Researcher: The target is an antibiotic biosynthesis monooxygenase from Alphaproteobacteria, and the site mixes greasy helical side chains with charged ones. How does a nanobody cover the first kind while accommodating the second?

The target sequence is: MSKHALFLHHRTKPGARDAVQQVWQKHMQPAIEANEGHEVYVYSFGIGPDTICAFQVYGSAEDANAFLKIPAYLAYELEVAPLLDGPPHVEVLRPQWIKGKSFAQPGPVKL

The starting nanobody is: QVQLQESGGGLVQAGSSLRLACAATGSVSSVLLSGWYRQAPGKQRGMVAIITSSGNTRYADSVKGRFTISRDNAKNTVYLQMNSLKPEDTATYYCHALLDVDDEDDDIAGHYWGQGTQVTVSS

Modeller: We can take it edit by edit, numbering each chain sequentially, without an antibody scheme. All structures and effects here are a model's predictions, plausible but unverified by measurement.

Researcher: The binder's Leu98, in CDR3, rests against the target's Leu68 and Tyr73. Is leucine 98 to glycine a gain, a loss or neutral for binding?

Modeller: A large predicted loss. The mutant has no reliable bound pose. Glycine probably leaves a hydrophobic patch uncovered and may loosen the loop.

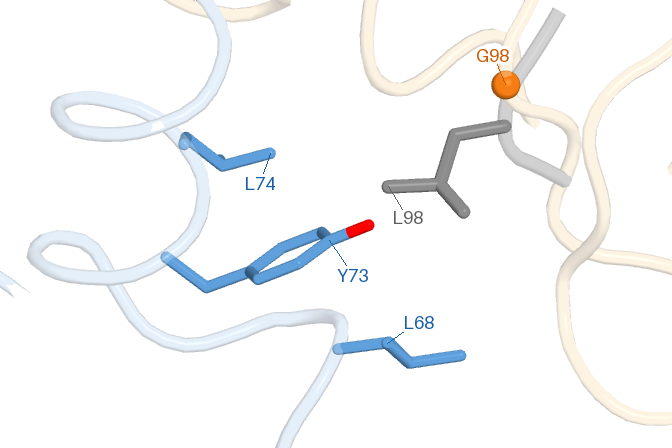
Leucine 98 to glycine near target Leu68, Tyr73 and Leu74, with the old side chain gray, the new one orange and target residues blue. Each close-up shows one of several predicted models, with close polar atoms joined by dashes; the text follows the consensus of the predictions, so the two can differ.

Researcher: At the same position, is leucine 98 to threonine affinity-enhancing, affinity-reducing or neutral?

Modeller: Affinity-reducing, by prediction. Threonine only grazes the target's Leu68 and Tyr73, and seems too short to fill the space.

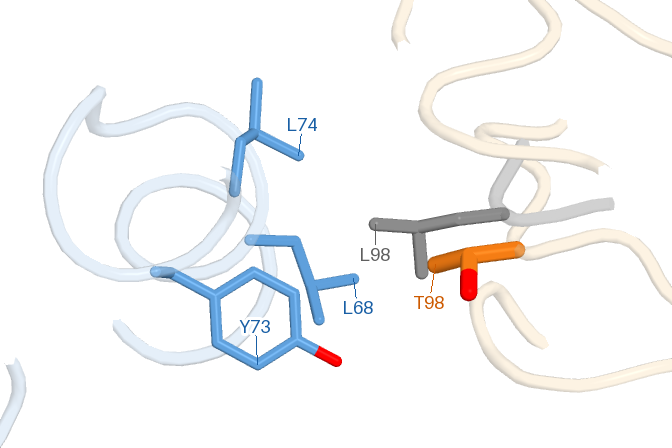
Leucine 98 to threonine, with target Leu68, Tyr73 and Leu74.

Researcher: The binder's Arg58, in CDR2, lies against the target's Leu78 and Glu79. What does arginine 58 to asparagine do to engagement?

Modeller: Stronger engagement is predicted, so this becomes the working design. Asparagine hydrogen-bonds to the backbone of the target's Leu78 and nestles against that residue and Pro82. A short amide apparently suits this spot better than a long, flexible cation.

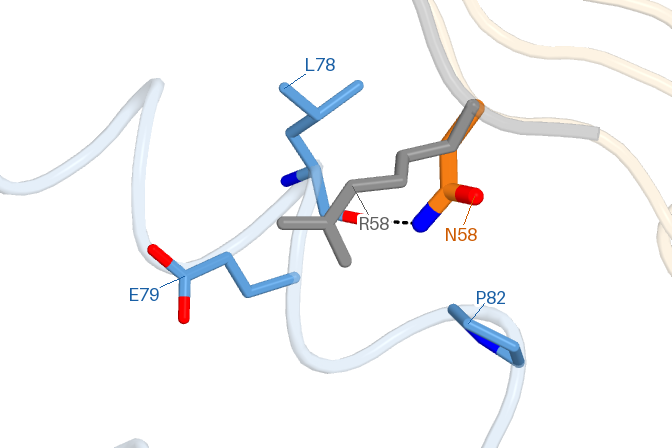
Arginine 58 to asparagine, with target Leu78, Glu79 and Pro82.

Researcher: In CDR1, the binder's Leu32 leans on the target's Lys69. Is leucine 32 to arginine likely to hurt the interaction?

Modeller: Yes, it is predicted to hurt badly. Arginine hydrogen-bonds to the target backbone at Leu68, Lys69 and Ile70, and touches Lys69 and Leu74. However, the binder's Asp100 loses its salt bridge to Lys69, and Leu98 loses the target's Leu68. A positive charge beside that lysine may disrupt more than the new bonds repay.

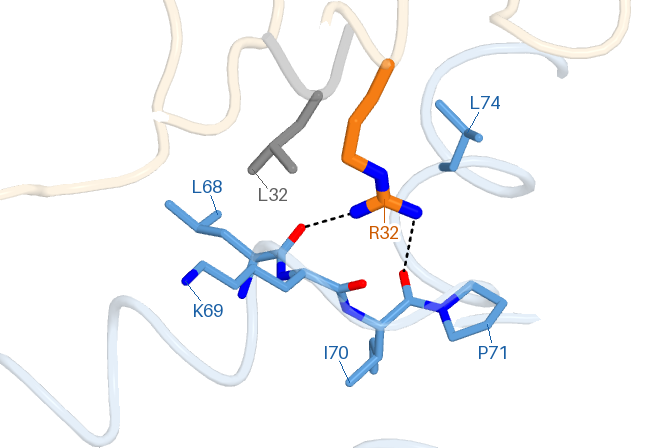
Leucine 32 to arginine, with target Leu68, Lys69, Ile70 and Leu74.

Researcher: The binder's Asn56, in CDR2, just brushes the target's Leu78. Is asparagine 56 to arginine a gain, a loss or neutral?

Modeller: Neutral in the prediction, so it is not kept. Arginine lies along the target's Leu78 and forms a salt bridge with Glu79. An exposed ion pair may barely repay the cost of shedding water and fixing a long side chain.

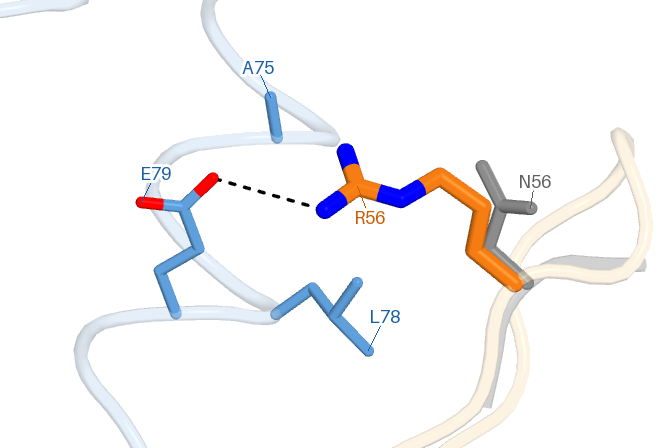
Asparagine 56 to arginine, with target Ala75, Leu78 and Glu79.

Researcher: And how would you classify asparagine 56 to glycine, which removes that side chain?

Modeller: Neutral for predicted affinity, and also set aside. Glycine still skims the target's Leu78. With long and absent side chains faring alike, this position appears to contribute little.

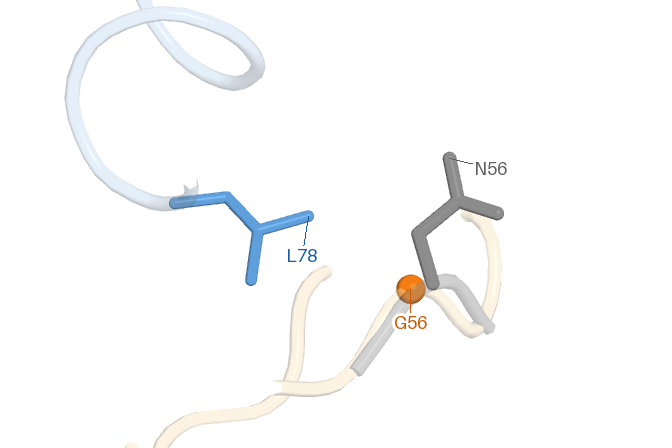
Asparagine 56 to glycine, with target Leu78.

Researcher: The working design's Asn58 bonds to the backbone of the target's Leu78 and touches Pro82. What follows for engagement from asparagine 58 to tryptophan?

Modeller: Much weaker engagement is expected. Tryptophan touches the target's Leu78, but the hydrogen bond and the Pro82 contact disappear. The binder's Met47 also loses the target's Ala81, though its His111 reaches Val90. As with arginine, a large side chain seems a poor substitute for the compact amide.

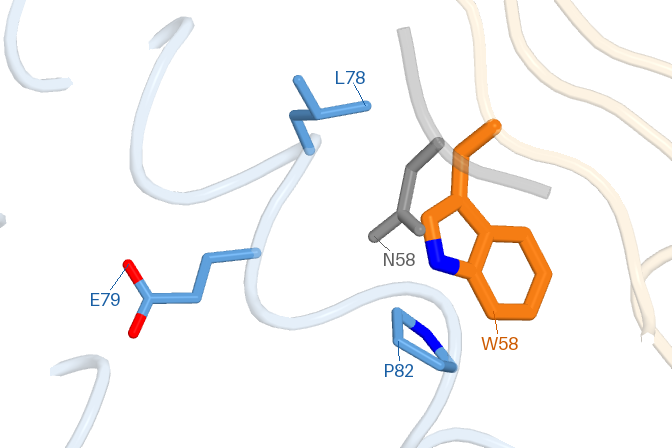
Asparagine 58 to tryptophan, with target Leu78, Glu79 and Pro82.

Researcher: Back to the binder's Leu98, against the target's Leu68 and Tyr73. Would leucine 98 to glutamine hurt?

Modeller: Yes, the prediction is worse. Glutamine touches the target's Tyr73 and hydrogen-bonds to it, while the binder's His111 loses its own bond to that tyrosine. New contacts from the binder's Ile108 to the target's His4 and Ala64 do not compensate. Taken with glycine and threonine, this suggests the position needs nonpolar bulk.

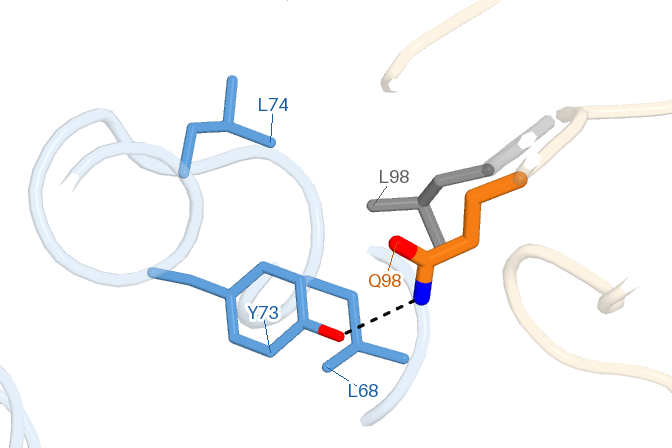
Leucine 98 to glutamine, with target Leu68, Tyr73 and Leu74.

Researcher: The binder's Ile50, in CDR2, covers the target's Leu78 and Ala81. Gain, loss or neutral for isoleucine 50 to serine?

Modeller: Computed as neutral, so isoleucine stays. Serine hardly reaches either residue, but the binder's Leu33 picks up the target's Leu78, which may offset the missing bulk.

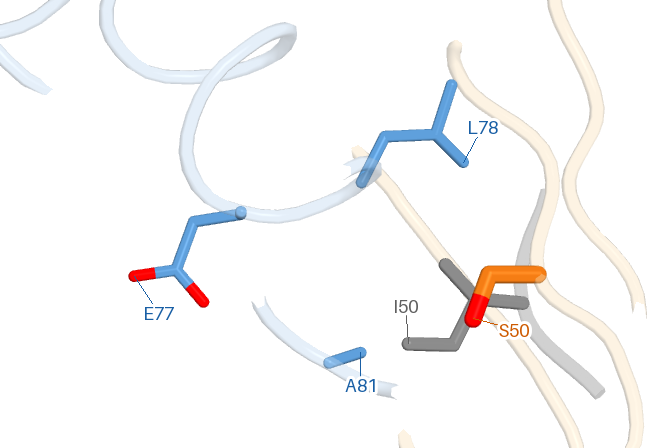
Isoleucine 50 to serine, with target Glu77, Leu78 and Ala81.

Researcher: Nearby, the binder's Thr52 also touches the target's Leu78. Does threonine 52 to tyrosine enhance affinity, reduce it or neither?

Modeller: Neither, as modelled, and it is not adopted. Tyrosine meets the target's Glu77 and Leu78 and bonds to the Glu77 backbone, but the pose shifts. The binder's Gln44 and Asn56 gain the target's Arg11 and Leu78 respectively, while its Leu32 leaves Lys69 and its Met47 leaves Ala81 and Pro82. The exchanges seem to cancel.

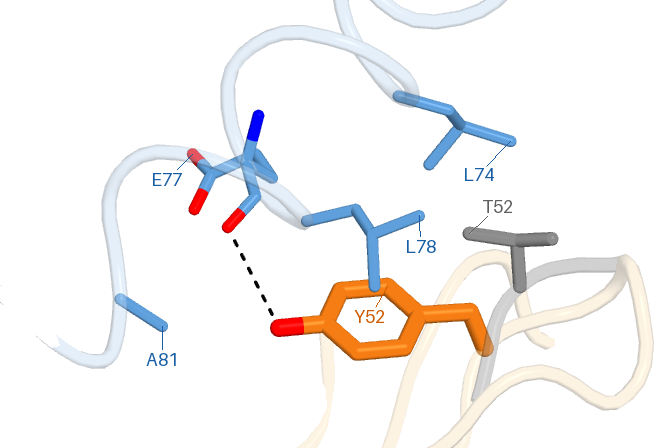
Threonine 52 to tyrosine, with target Leu74, Glu77, Leu78 and Ala81.

Researcher: In CDR3, the binder's Gly110 makes only glancing contact with the target's Leu68. How does glycine 110 to tyrosine affect engagement?

Modeller: Probably no change, by prediction, so glycine remains. The ring reaches the target's Val92, but the binder's Leu98 loses the target's Leu68, perhaps an even trade.

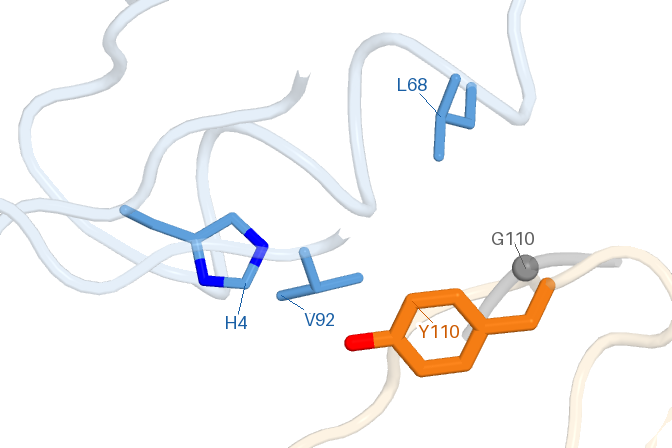
Glycine 110 to tyrosine, with target His4, Leu68 and Val92.

Researcher: Next door, the binder's Ala109 sits against the target's Asn65. Is alanine 109 to valine likely to hurt?

Modeller: No, it is predicted to help, and it joins the working design. Valine touches the target's Asn65, Leu68 and Lys69, and the binder's backbone now hydrogen-bonds to Asn65 from both Val109 and Asp107. The binder's Leu98 gives up Leu68. The branched side chain probably takes over that surface and steadies the loop.

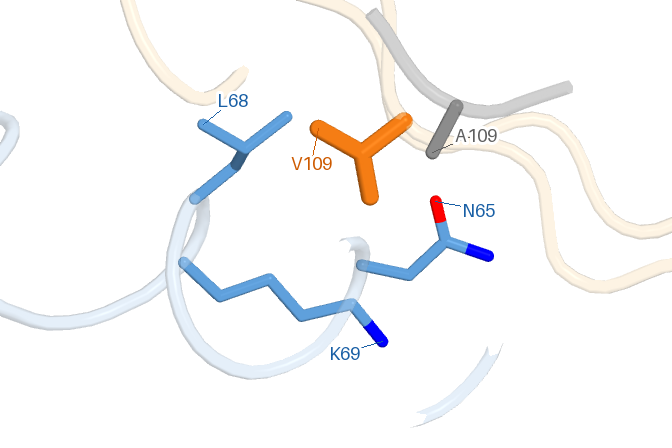
Alanine 109 to valine, with target Asn65, Leu68 and Lys69.

Researcher: The binder's Ile108, in the same loop, scarcely meets the target's Asn65. Is isoleucine 108 to valine a gain, a loss or neutral?

Modeller: Predicted neutral, and not carried forward. Valine is just as marginal, so the deleted methyl group was probably doing little.

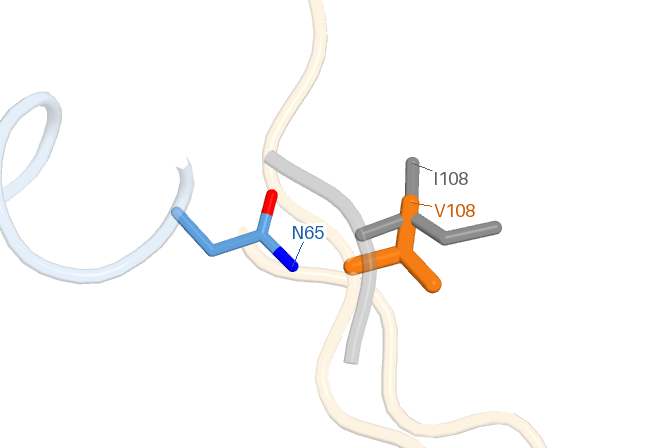
Isoleucine 108 to valine, with target Asn65.

Researcher: The binder's His111, also in CDR3, hydrogen-bonds to the target's Tyr73. What is the effect of histidine 111 to tyrosine on affinity?

Modeller: It is affinity-enhancing in the model, and the working design takes it on. Tyrosine keeps a bond to the target's Tyr73 and adds contact with Val90, although the binder's Arg45 slips off the target's Pro87. The larger ring likely helps by covering nonpolar surface without sacrificing the polar partner.

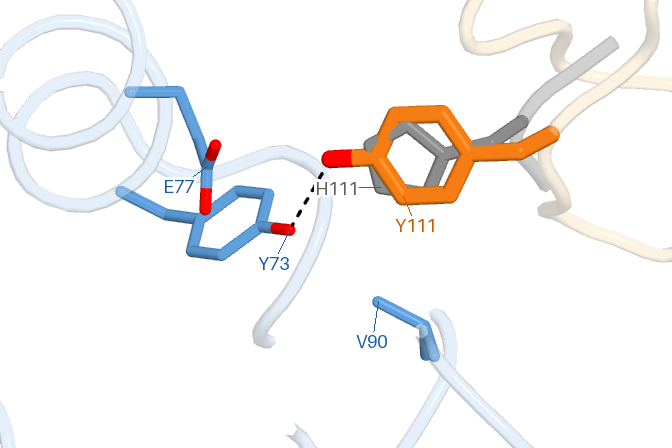
Histidine 111 to tyrosine, with target Tyr73, Glu77 and Val90.

Researcher: The binder's Asp100, in CDR3, forms a salt bridge with the target's Lys69. What does aspartate 100 to proline mean for engagement?

Modeller: Far weaker predicted engagement. Proline touches the target's Lys69 but cannot pair with its charge. The backbone bonds from the binder's Asp107 and Val109 to the target's Asn65 vanish, as does Val109's contact with Lys69, despite a new bond from the binder's Tyr111 to the target's Glu77. Lost charge and a distorted loop may both contribute, and this mutant cannot separate them.

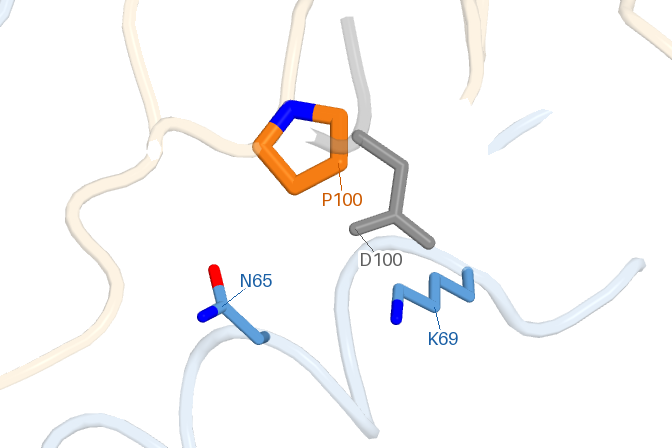
Aspartate 100 to proline, with target Asn65 and Lys69.

Researcher: The binder's Ser30, in CDR1, has no persistent contact with the target. Would serine 30 to glutamate hurt?

Modeller: No, the predicted interaction stays about the same, and serine is retained. Glutamate finds no lasting partner either, and presumably remains in solvent.

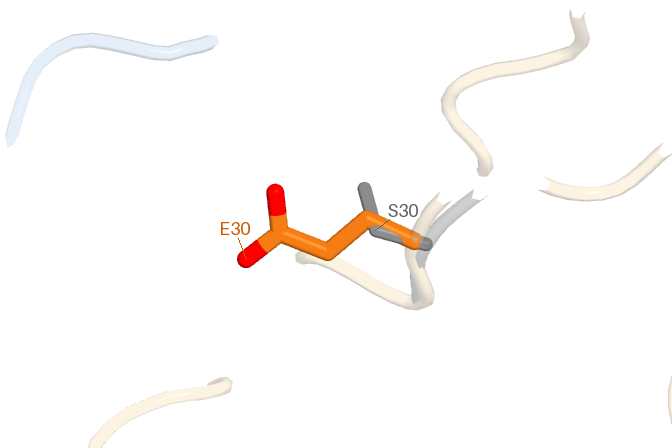
Serine 30 to glutamate, with no target residue near enough to draw.

Researcher: Which design comes out best overall?

Modeller: The one combining arginine 58 to asparagine, alanine 109 to valine and histidine 111 to tyrosine. It is predicted to be far better than the start, with a confidently modelled interface.

Its sequence is: QVQLQESGGGLVQAGSSLRLACAATGSVSSVLLSGWYRQAPGKQRGMVAIITSSGNTNYADSVKGRFTISRDNAKNTVYLQMNSLKPEDTATYYCHALLDVDDEDDDIVGYYWGQGTQVTVSS

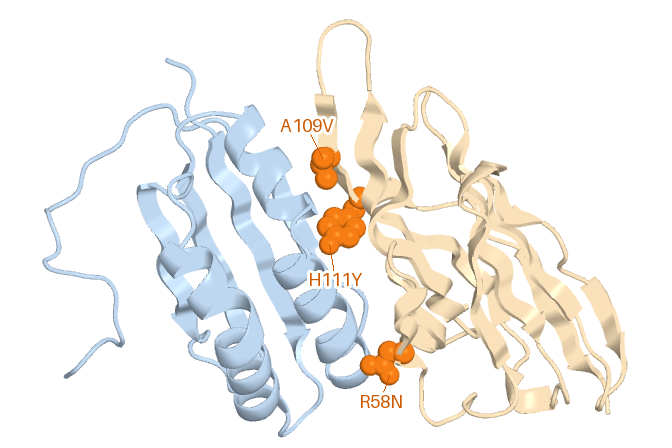
The final complex, with the target pale blue, the binder pale orange and side chains that differ from the start as orange spheres.

Researcher: So what does this target want from a binder?

Modeller: The predictions favor nonpolar cover with well-placed polar bonds. Around the target's Tyr73 and Val90, that means leucine at binder position 98 and a hydrogen-bonding aromatic at 111. Around the target's Asn65, Leu68 and Lys69, it means a small branched hydrophobe at binder position 109, aspartate at 100 and leucine at 32. At the target's Leu78, a short amide at binder position 58 can reach the backbone.

The binder's Leu33, Met47, Ile50 and Thr52 extend the cover along the helical surface, and its Tyr37 and Trp113 meet the target's Pro87. Binder positions 30, 50, 52, 56, 108 and 110 tolerate the edits tried, without benefit.

The predictions argue against small or polar residues at 98, bulk at 58, arginine at 32 and proline at 100. A new hydrogen bond or salt bridge is no guarantee of improvement, especially when it displaces an existing one.